Side-chain changes in a minibinder against a Leptotrichia DnaJ domain protein

The target was a heat shock protein DnaJ domain protein from Leptotrichia, or possibly one domain of it: MERNSIYDIKSVEDLKKVFKTFKEAKENVAQILNIEKATARSWQNLYEKYILPKTQEDMYFKDEVSKNIFYLVELNGKLQMDFLGVSYEFYTDEKKANKWYKQMVKKIHPDICRHPKATEAMQSLENLYKGMIRK

The starting binder had 90 residues: SLDTDEERKGARNAKGKIHSIILKDGSKAIIEVQAVGKPPDPNGEDKWIMFFKILEADEKFLRKFKKQINYFGVFIIPLEEVKELILIKN

Predicted starting complex, target first:
């Protein structure tokens, strides 16, 4: 399932058109969102918990790059980490932190994207990553 | 008011503080501002948005955000919908 198709799901009915079963939907949603498990009790709960928030974000952000740059530049603290998908494991598992860092650099590095805030976002990303690997 | 770019830029000072908010539809709330900014847009179409948590709100305000999932307890609104944002507590 392509990441772009989850963002095109605008209703529970759309969600049911994309996936044949509820179990399949939960498994694919977790994979697309890069989370360990999608916990939901119903199609509606799955939609409201995991799909609707991403659709709402697309109202305000042109793409994932712009969204991540905004999070790196305009947020801070726990909220910033939550929106960026930074977990406690990044502070105890350097390999997981490095994988996340490389994925983010690939999206936002000034040599790769031409966003006016890309350099500032890279500085914030570097500071976060340094905090993860300094023990 | 928050109708000009200069006024919206000034609203960045609300970050981390508790405010009274009145929307252009007349609804009201007490909020904690989490962020104010423009998402970067390489094609130049920028809109000021605010991330916030609701502390208290009237029914009209709550209905507006009823279907917006509170991701980490946070809601999003474009500043163009905000009539007033008044500091209550630092």
């Amino acid at each position: 399932m392509e990441r772009n198709s989850i963002y095109d799901i605008k209703s529970v009915e759309d969600l049911k058109k994309v996936f044949k079963t509820f179990k399949e939907a939960k498994e694919n949603v977790a994979q697309i969102l890069n989370i360990e498990k999608a916990t939901a009790r119903s199609w509606q709960n799955l939609y409201e918990k995991y799909i609707l928030p991403k659709t709402q974000e697309d109202m305000y952000f042109k793409d994932e790059v712009s969204k991540n740059i905004f999070y790196l530049v305009e947020l801070n603290g726990k909220l910033q980490m939550d929106f960026l998908g930074v977990s406690y494991e990044f502070y105890t598992d350097e390999k997981k932190a490095n994988k996340w860092y490389k994925q983010m650099v690939k999206k936002i590095h000034p040599d790769i994207c031409r966003h006016p805030k890309a350099t500032e976002a890279m500085q914030s990303l570097e500071n976060l990553y340094k905090g993860m690997i300094r023990k | 008011s928050l109708d000009t770019d200069e006024e919206r830029k000034g609203a960045r000072n609300a970050k981390g503080k508790i405010h009274s908010i009145i929307l252009k539809d007349g609804s009201k709330a007490i909020i904690e501002v989490q962020a104010v900014g423009k998402p970067p847009d390489p094609n130049g179409e920028d809109k000021w948005i605010m991330f916030f948590k609701i502390l208290e709100a009237d029914e009209k305000f709550l209905r507006k955000f009823k279907k917006q999932i509170n991701y980490f307890g946070v809601f999003i609104i474009p500043l163009e919908e905000v009539k007033e944002l008044i500091l209550i507590k630092n």

The site was largely helical. Binder Ile49 and Phe51 lay against target Phe61 and Phe70, binder Phe72 and Val74 covered target Phe83, and binder Ile76 and Pro78 rested on target Tyr60. Target Glu74 formed a salt bridge with binder Arg12 and, through its backbone, a hydrogen bond with binder Lys15. All structures and binding effects here are computed predictions, not measurements.

Mutant 1. Following P40Q, predicted binding was enhanced over the start. Binder Pro40 had touched target Ile69 and Phe70, with its backbone hydrogen-bonded to target Ser66. The glutamine lay instead along target His115, Pro116 and Lys117, and the backbones of binder residues 39 and 40 both bonded to that histidine. Removing the proline ring may have let the loop settle differently. This mutant became the running best.

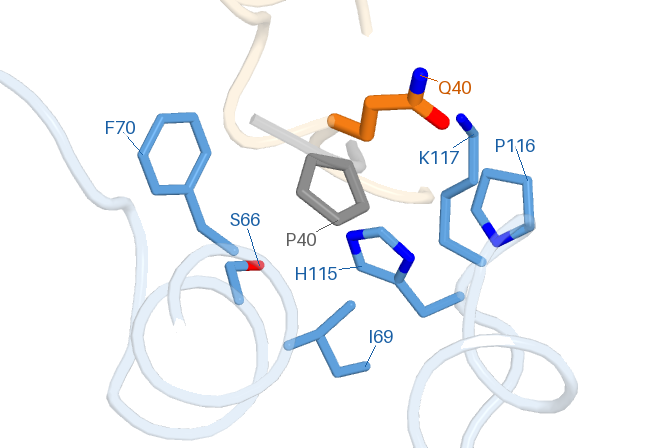
P40Q near target Ser66, Phe70 and His115, with the old side chain gray, the new one orange and target residues blue. In every panel, a dashed line is a polar contact in that particular model; the discussion ignores those that don't recur across predictions.

Mutant 2. The prediction for I76W was that binding went sharply down. Binder Ile76 had rested on target Tyr60, and tryptophan kept that contact while reaching target Gln56. The contacts did not explain the loss, though the bulky ring may have suited this strand less well than a compact, branched side chain. Isoleucine stayed.

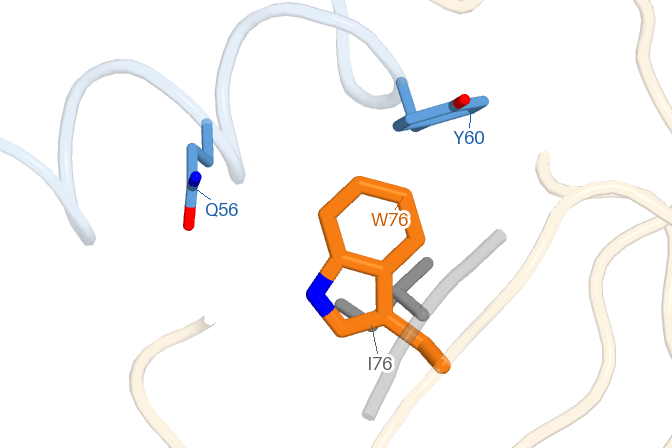
I76W beside target Gln56 and Tyr60.

Mutant 3. K15L with A35S was expected to weaken binding. Leucine could not replace the hydrogen bond from binder Lys15 to the backbone of target Glu74. Binder Ser35 bonded to that backbone instead, but gave up alanine's packing against target Phe70 and Glu74. The new bond apparently did not repay these losses, and neither change was kept.

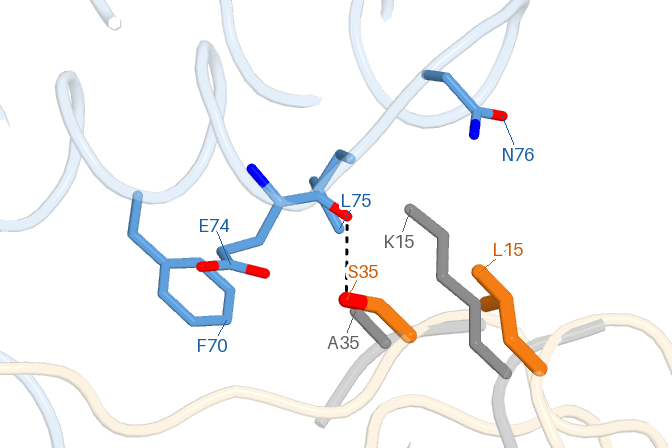
A35S and K15L with target Phe70, Glu74, Leu75 and Asn76.

Mutant 4. In predicted binding, P39R with D41P made the binder far inferior to the running best. Binder Pro39 had leaned on target Phe61, and binder Asp41 had formed a salt bridge with target Lys62. The mutant could not be placed reliably, so its contacts were unknown. Moving a proline while removing the acid may have disturbed both loop shape and charge pairing. Both changes were dropped.

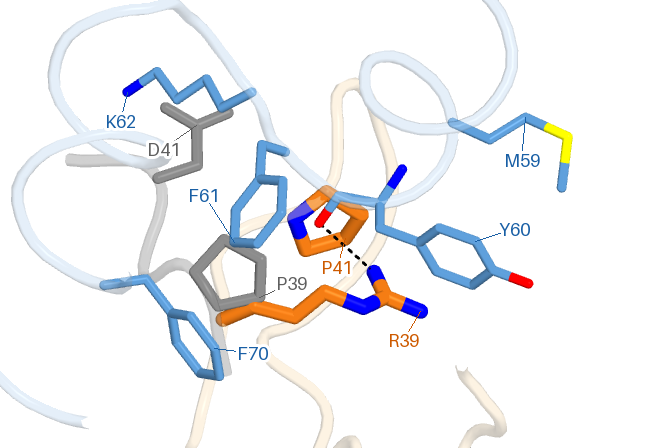
P39R and D41P with target Tyr60, Phe61, Lys62 and Phe70.

Mutant 5. Introducing F51A and I76R greatly lowered modelled binding. Binder Phe51 had nestled among target Phe61, Phe70, Tyr71 and Phe83, while binder Ile76 met target Tyr60. No dependable bound arrangement emerged. Alanine probably left the aromatic cluster unfilled, and arginine put charge at a nonpolar contact, but their effects could not be separated. The running best stood.

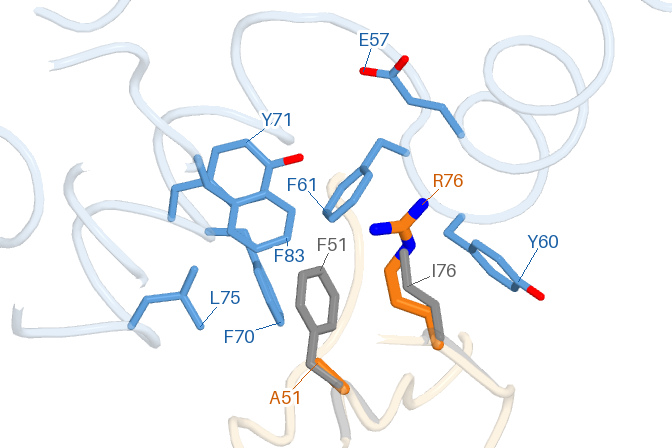
F51A and I76R laid onto the earlier design's pose, with target Tyr60, Phe61, Phe70, Tyr71 and Phe83.

Mutant 6. Following P42Y, I49N and V74W, predicted binding was severely reduced. Binder Pro42 had only grazed the target, but binder Ile49 had touched target Tyr60, Phe61 and Phe70, and binder Val74 had met target Leu79 and Phe83. The mutant's placement was uncertain. A polar amide among aromatic rings and crowding by tryptophan were both plausible causes, and all three changes were discarded.

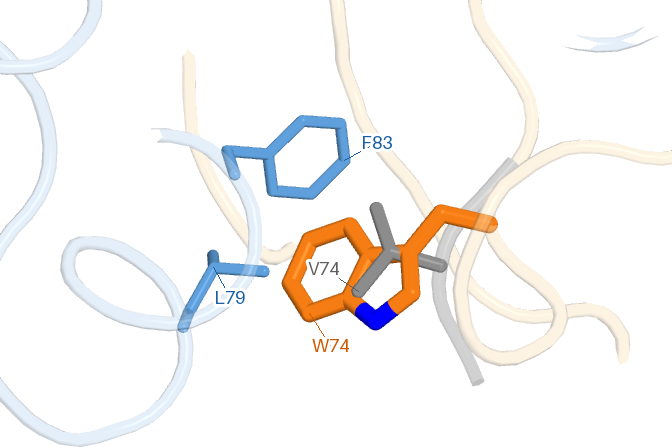
V74W beside target Leu79 and Phe83.

Mutant 7. For A35I, the computed call was that binding went down. Binder Ala35 had fitted against target Phe70 and Glu74, whereas isoleucine met target Leu75. Binder Lys15 also lost its hydrogen bond, and binder Gln34 left target Leu79. The larger side chain seemed to unsettle its neighbours, and alanine remained.

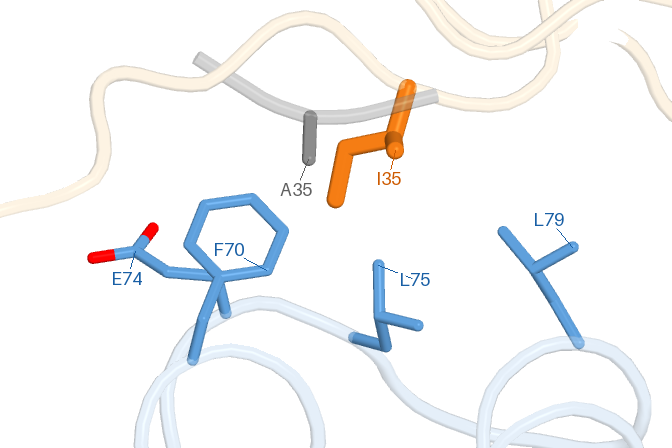
A35I among target Phe70, Glu74, Leu75 and Leu79.

Mutant 8. D41N was expected to leave binding about as it was. Binder Asp41 gave up its salt bridge to target Lys62, and the asparagine hydrogen-bonded to the backbone of target Met59. Binder Gln40 moved its backbone bond from target His115 to Lys62. These exchanges may have balanced out, and the change was not adopted.

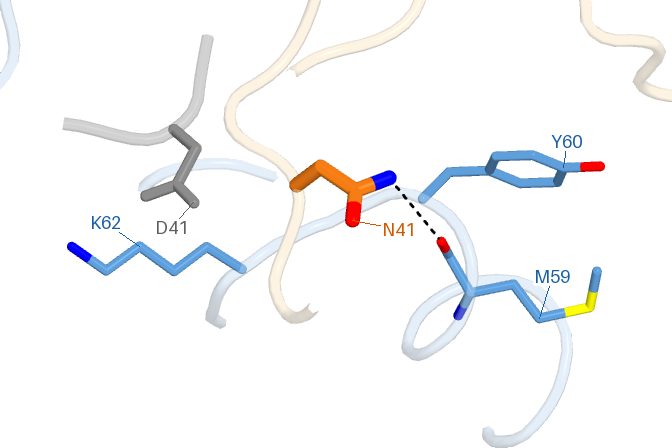
D41N with target Met59, Tyr60 and Lys62, the old binder laid onto the new pose.

Mutant 9. In terms of modelled binding, R12Q with F72G was inferior to the running best. Glutamine only brushed target Glu74, where binder Arg12 had made a salt bridge. Glycine removed the ring that had covered target Asp82 and Phe83. Either loss could have been responsible, and neither change was retained.

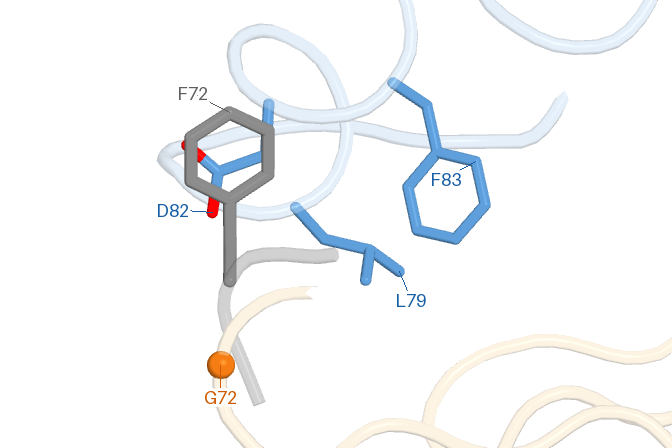
F72G near target Leu79, Asp82 and Phe83.

Mutant 10. Introducing G37E and F72R was predicted to lower binding steeply. Binder Gly37 had scarcely met target Phe70 and Glu74, and glutamate pressed against both, placing acid beside acid. Binder Arg72 formed a salt bridge with target Asp82, but lost the ring's contact with target Phe83 and approached the positive target Lys78. The binder shifted, and its Arg12, Lys15 and Ala35 all lost their contacts with target Glu74. Charge repulsion probably contributed, and the pair was rejected.

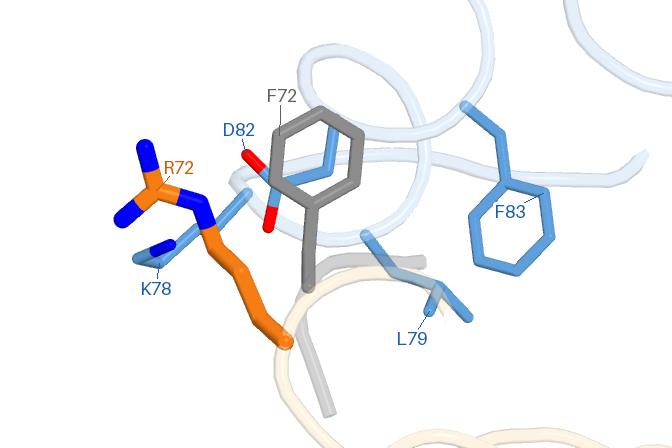
F72R with target Lys78, Leu79, Asp82 and Phe83.

Mutant 11. Following Y71R and P78F, computed binding was enhanced. Binder Tyr71 had touched target Pro53 and Phe83. Arginine kept the latter contact, adding a salt bridge to target Glu57 and a hydrogen bond to target Tyr71. Binder Phe78 lay on target Tyr60 as proline had, and the backbones of binder Ile69 and Ile76 gained bonds to target Gln56 and Tyr60, respectively. Charge pairing, aromatic packing or both may have helped. Both changes joined P40Q in the running best.

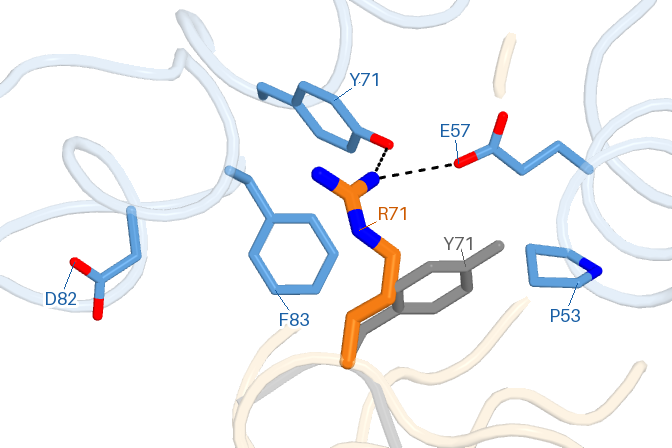
Y71R with target Pro53, Glu57, Tyr71 and Phe83.

Mutant 12. The prediction for I69Q with F72L was that binding fell. Binder Ile69 had packed against target Leu52 and Pro53 and bonded through its backbone to target Gln56, whereas glutamine made only glancing contact. Binder Leu72 touched target Leu79 and Asp82 but missed Phe83, and binder Arg71 lost its hydrogen bond. Poorer nonpolar packing was a likely cause, and both changes were set aside.

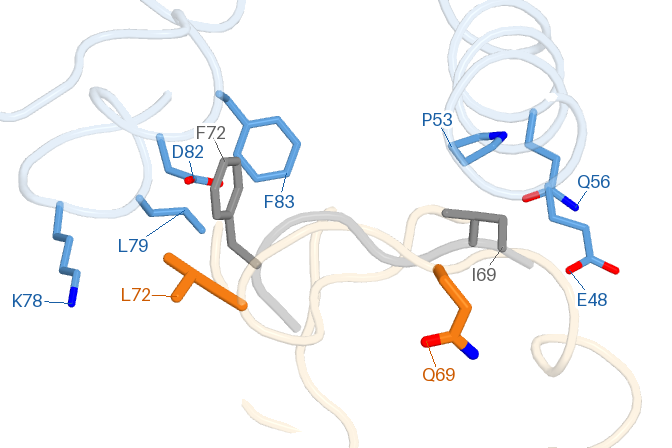
I69Q and F72L with target Pro53, Gln56, Leu79, Asp82 and Phe83.

Mutant 13. R12N, K15W and V36H together were expected to weaken binding greatly. Neither binder Asn12 nor Trp15 held a lasting contact, so the salt bridge and hydrogen bond to target Glu74 both vanished. Binder His36, like the valine before it, hardly reached the target. The result suggested that the polar grip on target Glu74 mattered, and the running best was unchanged.

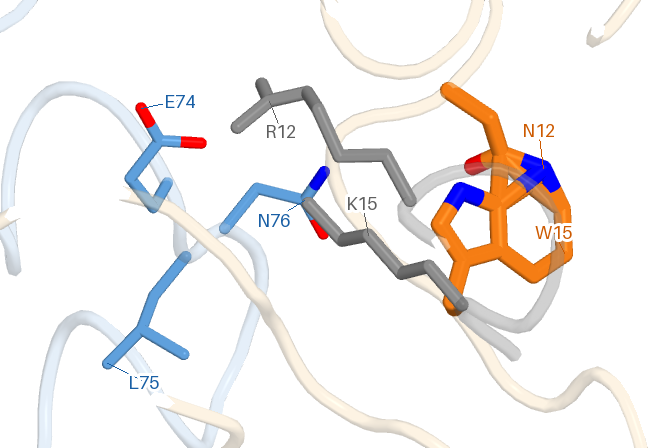
K15W and R12N near target Glu74, Leu75 and Asn76.

Mutant 14. In predicted binding, K38L with I69Y was on par with the running best. Binder residue 38 only skimmed target Phe70 in either form. Binder Tyr69 preserved isoleucine's backbone bond and its contacts with target Leu52 and Pro53, adding packing against target Gln56. The position seemed to tolerate a ring, but neither change was carried forward.

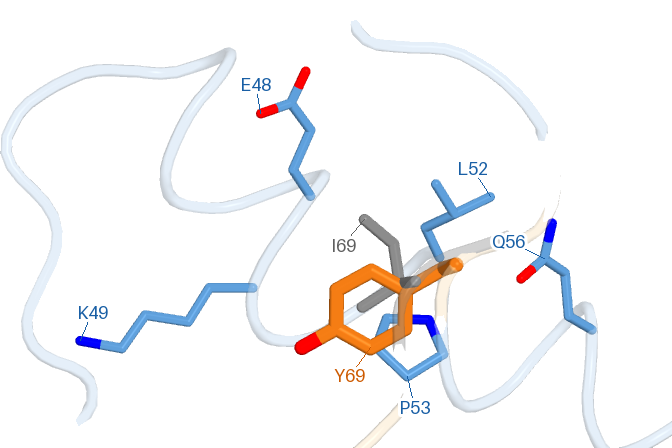
I69Y beside target Leu52, Pro53 and Gln56.

Mutant 15. Introducing Q40P left modelled binding essentially intact. The restored proline moved the backbone hydrogen bond from target His115 back to Ser66, kept contact with target Pro116, and added packing against target Ser66 and Ile69. Glutamine's earlier advantage thus appeared to depend on the rest of the binder. The running best kept Gln40.

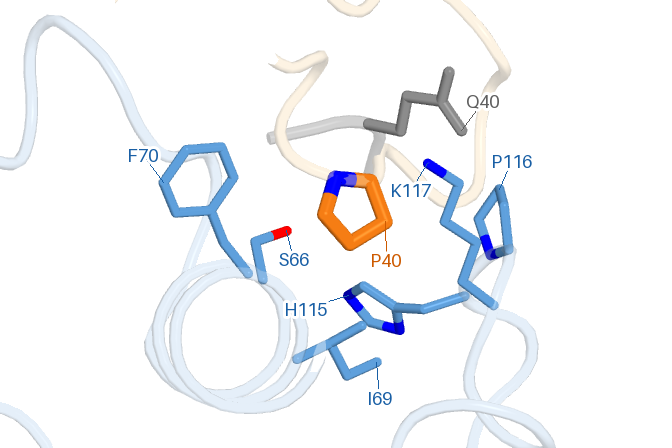
Q40P with target Ser66, Ile69, His115 and Pro116.

Mutant 16. Following R12K, Q40P and F78Y, predicted binding was enhanced. Binder Lys12 preserved the salt bridge to target Glu74. Binder Pro40 again bonded to target Ser66 and now also touched target Phe70. Binder Tyr78 stayed on target Tyr60 while reaching target Asn4, and binder Ile69 paired backbone to backbone with target Gln56. Because Q40P alone had been neutral, the gain probably involved the other changes or the combination. All three entered the running best.

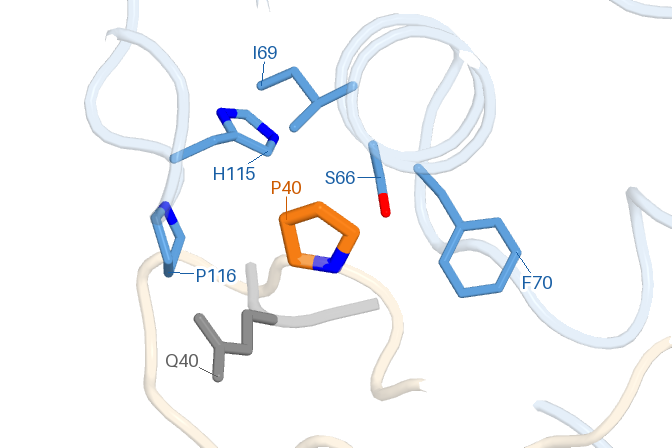
Q40P with target Ser66, Ile69, Phe70 and Pro116, the old binder laid onto the new pose.

Mutant 17. For K38R with F75R, the computed call was that binding went down. Binder residue 38 still only grazed target Phe70, and binder Arg75 lost phenylalanine's faint contact with target Gln56. Elsewhere, binder Asp41 lost its salt bridge, and binder Pro40 and Pro42 left target Phe70 and Arg114, respectively, although other contacts formed. The cost may have been indirect, and neither change was kept.

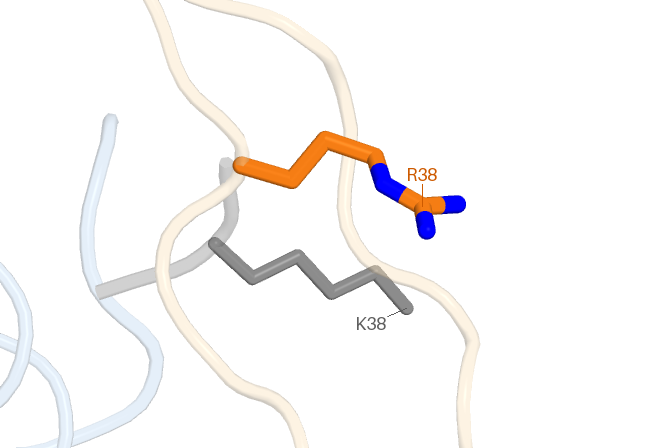
K38R, with no target residue near enough to be drawn.

The best design overall was mutant 16, which differed from the start by R12K, Y71R and P78Y and was predicted to bind far better: SLDTDEERKGAKNAKGKIHSIILKDGSKAIIEVQAVGKPPDPNGEDKWIMFFKILEADEKFLRKFKKQINRFGVFIIYLEEVKELILIKN

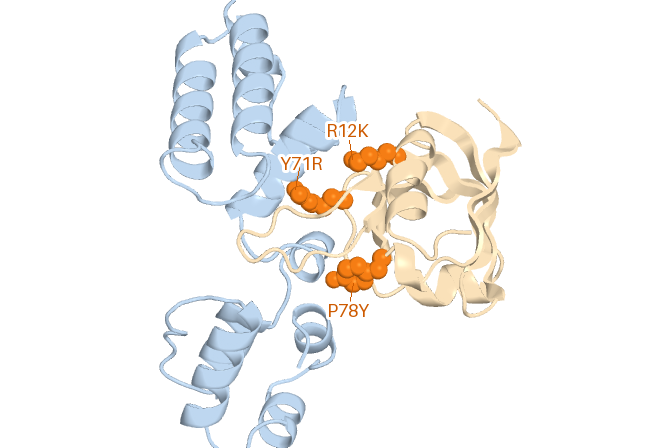
The final complex, with the target pale blue, the binder pale orange and side chains that differ from the start as orange spheres.

For this target, the predictions favored a hydrophobic centre. Binder Ile49 and Phe51 met the aromatic cluster around target Phe61 and Phe70, binder Phe72 and Val74 covered target Phe83, and binder Ile76 and an aromatic residue at 78 lay on target Tyr60. Around that centre, they favored basic residues at binder positions 12 and 15 for target Glu74, arginine at binder position 71 for target Glu57, and a small alanine at binder position 35. The binder had more latitude at position 40 (proline or glutamine), 41 (aspartate or asparagine) and 69 (isoleucine or tyrosine).

The clearest things to avoid, each predicted from a single change, were extra bulk at binder positions 35 and 76. Combined changes also argued, less specifically, against shrinking the central hydrophobic residues or making them polar, moving a proline from binder position 39 to 41, and removing the basic partners of target Glu74 or placing an acid beside it.